Designing a minibinder against a Bradyrhizobium DUF1488 protein

A tyrosine sits on a loop of the target, a DUF1488 domain-containing protein from Bradyrhizobium, followed by an aspartate and an arginine. A helical minibinder of 91 residues is modelled against this loop and the nearby helices and strands. All structures and outcomes here are computed predictions, not measurements.

Target sequence: MALEQACFTSFEYDRMIVRFSMRDGAKVIPCAISTSAMDELEGAGRAASSEREAQFMRLRARVEARAAVKYMAGEFEGVPAGIILRSIDFRKPK

Starting binder: NEESLDGVERDLDVLLEVVRKYRAQGPRYKPSVAEYKDLDKRYDRVIRVLAREQGISERDLVDQAAATIGEEESSFEALRRLYREIRGLNQ

A model of the two together, with the target as the first chain:
Amino acid sequence: MALEQACFTSFEYDRMIVRFSMRDGAKVIPCAISTSAMDELEGAGRAASSEREAQFMRLRARVEARAAVKYMAGEFEGVPAGIILRSIDFRKPK
Amino acid sequence: NEESLDGVERDLDVLLEVVRKYRAQGPRYKPSVAEYKDLDKRYDRVIRVLAREQGISERDLVDQAAATIGEEESSFEALRRLYREIRGLNQ
């Protein structure tokens, strides 16, 4: 079934990502989203680093939806294998 | 002039020290709000100057740096590599 329940894990400043987890039933899937993807979704320029958790929580539903699409498509990357979201993942195709 | 390539070098040195702290301390390293403000200021300058030098948008440069998220190299290390290419230092 669908990947759901995005839960903030951490902000990694040196990589400029927010890590979060999502669930597929009992299975926990590691995920990350770039800060640039989040900034582009909000459209107001680069958010302050102290605000990145709050920013993630504001965007949670959109992040869940996109992560679920990549999960269903089997688009895993990283170690451990998981879902990584970047700006390109939220842009219109073509 | 902090909006110069020399200013970028100084800013990158500060940002790379953060990489070292994360690698040494892991989750115990927690920048304060004031530290984040200073780091954001430096990061913003690095992106602004390097994007201008490359003739691309800041968004595109950040996206290029983000391509390494699944790799060992940090975004700041990727930006230093670009800086060195622009200065002709990676021969």

Each variant mutates the running best, initially the starting binder, and is compared with it.

1. Problem: What does Asp38Thr do in the binder's second helix? Solution: It is expected to enhance affinity, and is carried forward. Neither side chain holds a steady contact with the target. Elsewhere, binder Arg59 and Ala67 gain hydrogen bonds to the backbone of target Asp39 and Arg15, respectively, while binder Glu73 loses its bond to Arg15. Any benefit appears indirect.

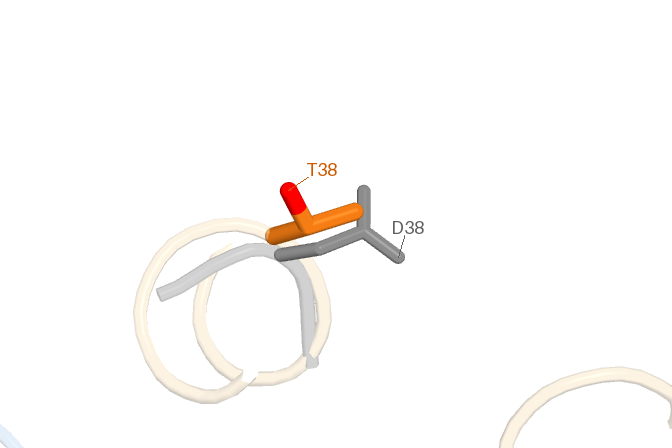
Asp38Thr, with no target residue near enough to draw; close-ups show old side chains in gray, new ones in orange and target residues in blue. Dashes in these pictures mark polar contacts in a single prediction; the text goes by what most predictions agree on, which may be fewer bonds.

2. Problem: How do Asp63Leu, in the third helix, and Glu72Trp, in the following loop, fare together? Solution: Predicted binding is far weaker. Asp63 hydrogen-bonds to target Ser34 and Ser87, and the Glu72 backbone to target Arg15, but the variant cannot be placed reliably. Leucine's side chain cannot hydrogen-bond, a plausible cause, though the mutations are not separated.

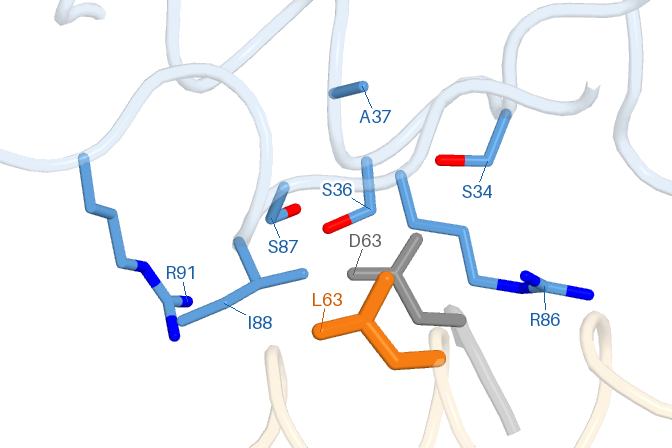
Asp63Leu, overlaid on the earlier pose, near target Ser34, Ser36, Arg86 and Ser87.

3. Problem: What follows from Asp40Met in the second helix? Solution: The variant scores far below the running best. Aspartate hydrogen-bonds to both the side chain and backbone of target Ser49, whereas methionine lies against target Met16 and Arg46. The new packing seems a poor exchange for a polar anchor.

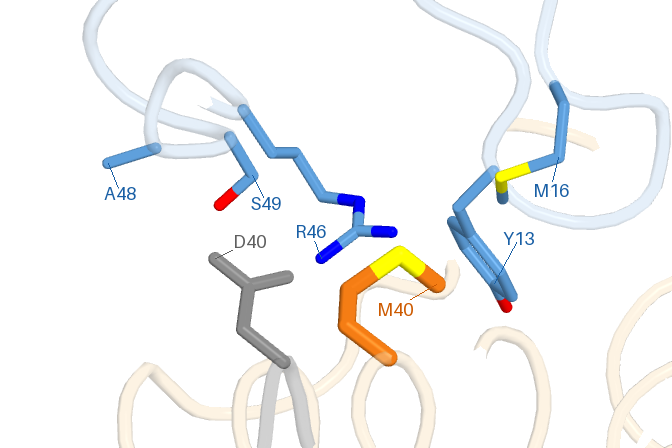
Asp40Met with target Met16, Arg46 and Ser49.

4. Problem: What about Leu39His in the second helix with Asp60Glu in the third? Solution: The pair is predicted to be deleterious. Histidine still touches target Tyr13 but lacks the backbone hydrogen bond leucine makes to it. Glutamate keeps the charge of Asp60 yet loses its salt bridge to target Arg91. Either loss could matter.

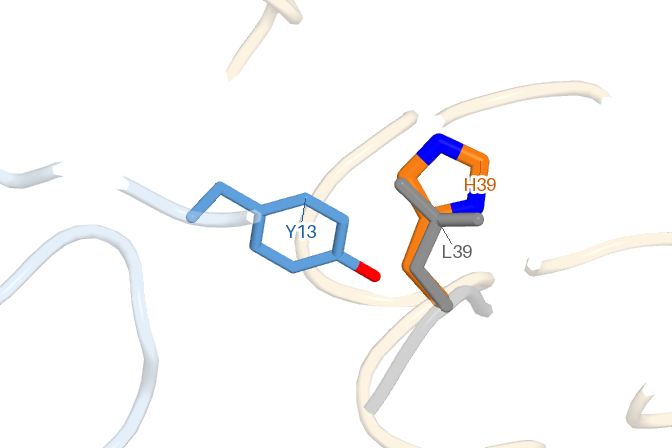
Leu39His beside target Tyr13.

5. Problem: How does Ser75Ile affect the fourth helix's contacts? Solution: It is predicted to be neutral, and Ser75 stays. The backbone hydrogen bond to target Asp14 survives, although the pose shifts. Isoleucine gives up serine's bond to the backbone of target Arg15 and rests against Arg15 and Met16, so the hydroxyl appears dispensable.

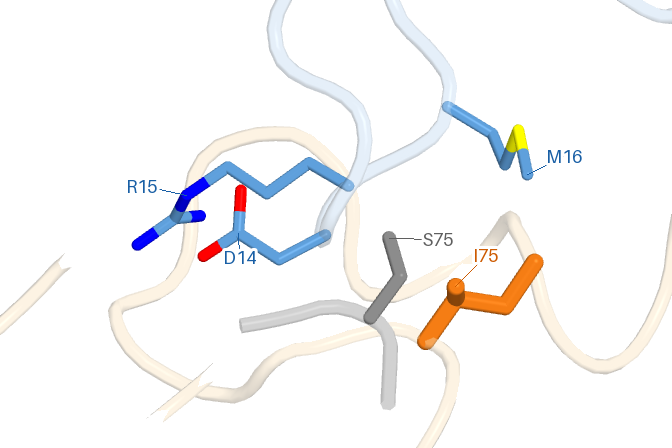
Ser75Ile with target Asp14, Arg15 and Met16.

6. Problem: What happens with Tyr36His in the second helix? Solution: Predicted binding is weaker. Tyrosine spans target Phe11, Tyr13, Ser49 and Ser50. Histidine adds a hydrogen bond to Ser49 but no longer reaches Phe11, suggesting that the larger ring's coverage is worth more.

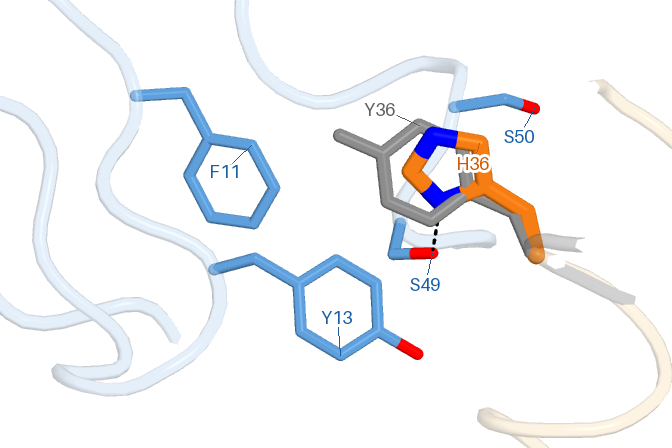
Tyr36His among target Phe11, Tyr13, Ser49 and Ser50.

7. Problem: And Tyr43Ile, further along that helix? Solution: This mutation is predicted to be beneficial, and joins Asp38Thr in the running best. Tyrosine leans on target Met16 and Arg46, isoleucine on Met16 alone. A compact hydrophobic side chain may fit more comfortably, but no added contact accounts for the gain.

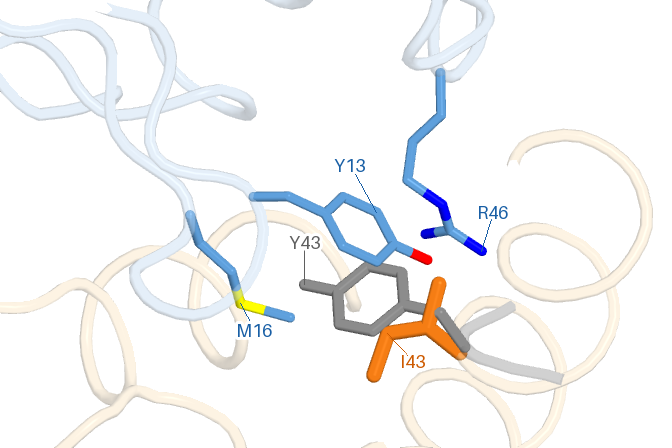
Tyr43Ile near target Tyr13, Met16 and Arg46.

8. Problem: What comes of Tyr22Gly in the first helix with Leu39Pro in the second? Solution: The variant scores about level with the running best and is set aside. Glycine drops tyrosine's faint contact with target Tyr13 and Asp14. Proline retains leucine's packing and backbone hydrogen bond with Tyr13, which may explain the tolerance, although both new residues usually destabilize helices.

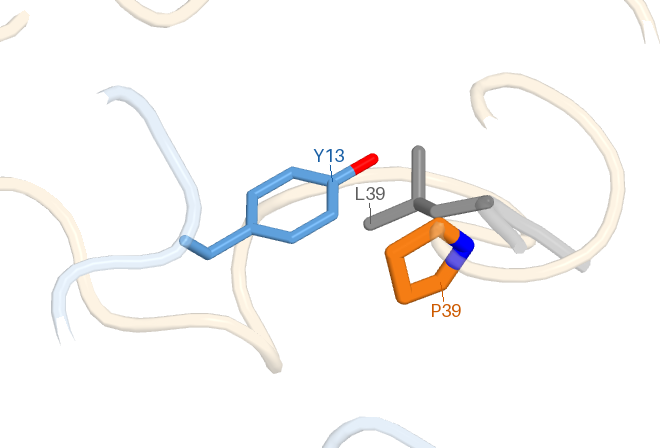
Leu39Pro beside target Tyr13.

9. Problem: What is the effect of Phe76Ala in the fourth helix? Solution: It is expected to reduce affinity sharply. The phenyl ring lies against target Tyr13, Asp14 and Met16, while alanine only grazes Asp14. A methyl group probably leaves too much of this surface uncovered.

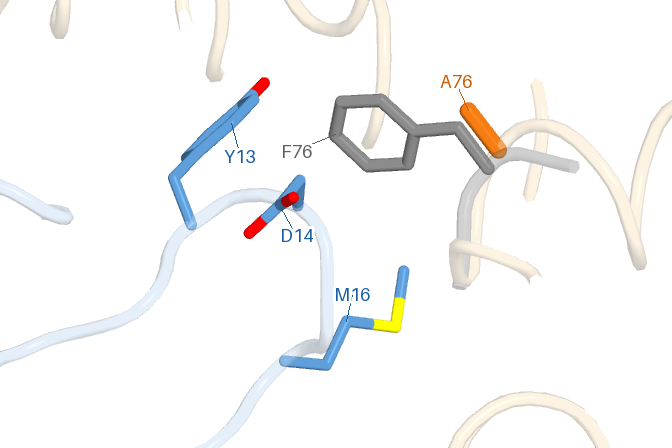
Phe76Ala with target Tyr13, Asp14 and Met16.

10. Problem: How do Tyr22Ala in the first helix and Gln54Leu in the second perform? Solution: Predicted binding is stronger, and both enter the running best. Alanine brushes target Tyr13, as tyrosine does, and position 54 has no lasting target contact either way. Binder Pro31 gains contact with Tyr13, while Leu39 loses its bond to it and Ile43 leaves target Met16. Both new residues favor helices, which might help, but neither can be credited alone.

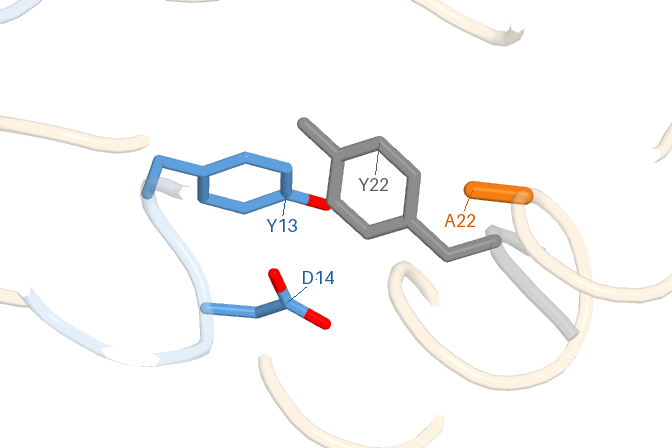
Tyr22Ala near target Tyr13 and Asp14.

11. Problem: What do Thr68Lys and Ile69Ala do in the loop after the third helix? Solution: Together they are predicted to be very harmful. Lysine loses threonine's contact with target Ile84. Ile69 nestles among target Pro30, Cys31, Pro80, Gly82 and Ile84 and bonds backbone to backbone with Val79, whereas alanine only skims Gly78 and Ile84. Emptying this largely nonpolar site is a likely cause, though lysine may contribute.

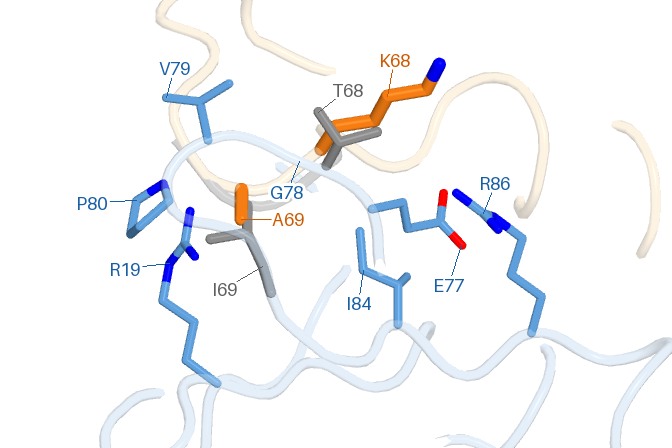
Thr68Lys and Ile69Ala near target Gly78, Val79, Pro80 and Ile84.

12. Problem: What does Asp63Trp do by itself? Solution: Predicted binding is much weaker. Aspartate hydrogen-bonds to target Ser34, Ser36 and Ser87; tryptophan scarcely reaches Ser87, and the pose moves. As the earlier leucine variant also suggests, these hydroxyls seem to need a small polar partner.

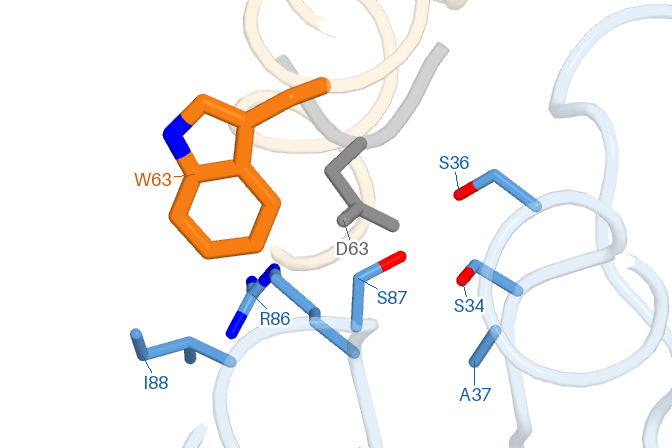
Asp63Trp near target Ser34, Ser36, Arg86 and Ser87.

13. Problem: What results from Glu71Ala in the loop before the fourth helix? Solution: The variant scores below the running best. Both residues hydrogen-bond through their backbone to target Arg15, so the local contact does not explain the drop. Losing a negative charge near that arginine is one possible reason.

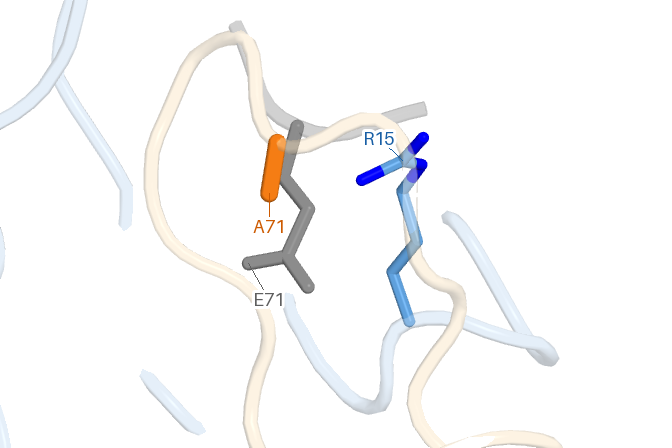
Glu71Ala beside target Arg15.

14. Problem: How does Arg23Ser in the first helix compare? Solution: It is predicted to be harmless but no help, so Arg23 remains. Arginine forms a salt bridge with target Asp14 while sitting near the like charge of target Arg15. Serine does neither, and the lost attraction and repulsion may cancel.

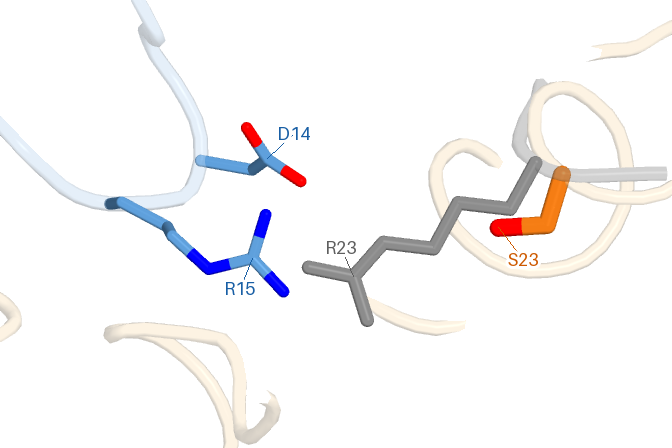
Arg23Ser near target Asp14 and Arg15.

15. Problem: What does Tyr36Arg do in the second helix? Solution: It is expected to reduce affinity. Tyrosine's packing across target Phe11, Tyr13, Ser49 and Ser50 dwindles to glancing contact with Tyr13 and Ser49. Like histidine, arginine misses Phe11, which again points to a preference for a broad aromatic ring.

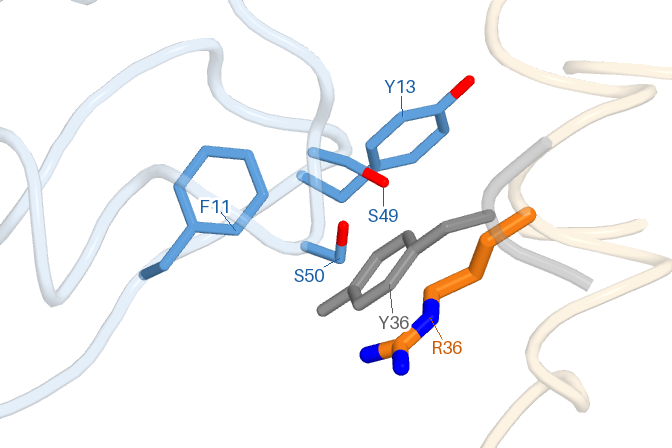
Tyr36Arg among target Phe11, Tyr13, Ser49 and Ser50.

16. Problem: What happens with Ser75Asp in the fourth helix? Solution: It is predicted to be strongly deleterious. Aspartate keeps the backbone bond to target Asp14 and the packing with Arg15 and Met16, but loses serine's bond to the Arg15 backbone. Isoleucine loses that too without a predicted penalty, so the likelier problem is a negative charge close to Asp14.

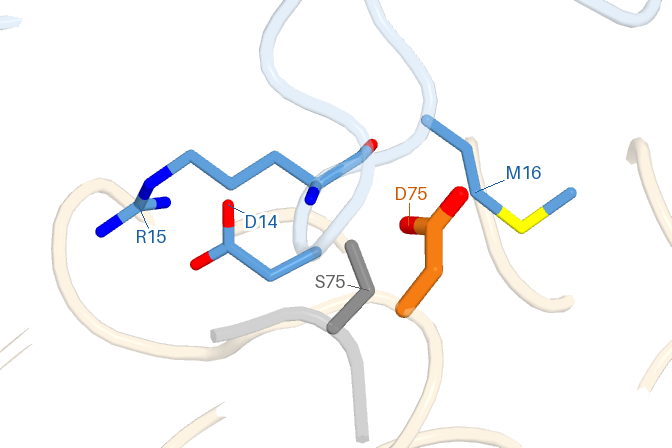
Ser75Asp with target Asp14, Arg15 and Met16.

The overall best is variant 10, carrying Tyr22Ala, Asp38Thr, Tyr43Ile and Gln54Leu. It scores far above the starting binder, and its interface is predicted with confidence.

Final binder: NEESLDGVERDLDVLLEVVRKARAQGPRYKPSVAEYKTLDKRIDRVIRVLARELGISERDLVDQAAATIGEEESSFEALRRLYREIRGLNQ

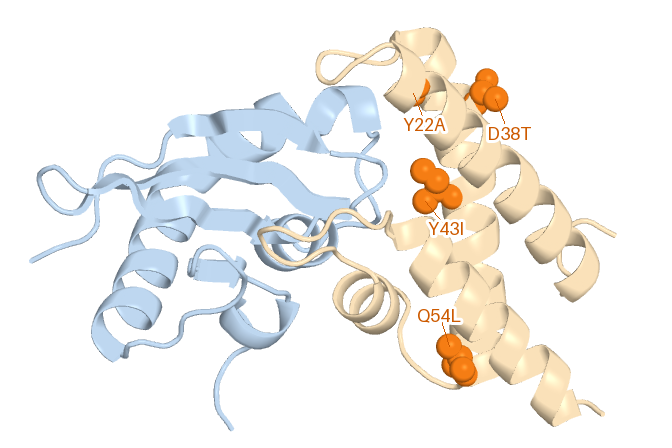
The final complex, with the target in pale blue, the binder in pale orange and side chains that differ from the start as orange spheres.

The predictions favor large nonpolar surfaces at key binder positions: Tyr36 across target Phe11 and Tyr13, Phe76 against target Tyr13 and Met16, and probably Ile69 beside target Pro80 and Ile84. The target's serines appear to want small polar partners, with binder Asp40 facing Ser49 and binder Asp63 facing Ser34, Ser36 and Ser87. The binder's backbone around positions 67 to 75 hydrogen-bonds to target Asp14 and Arg15, and there the predictions prefer glutamate to alanine at 71 and an uncharged residue at 75.

They argue against replacing the anchoring aspartates with hydrophobic residues, shrinking the packing side chains, or putting an acid at binder position 75. The predicted gains come instead from the margins of the interface and beyond, with threonine at 38, isoleucine at 43, and alanine at 22 paired with leucine at 54.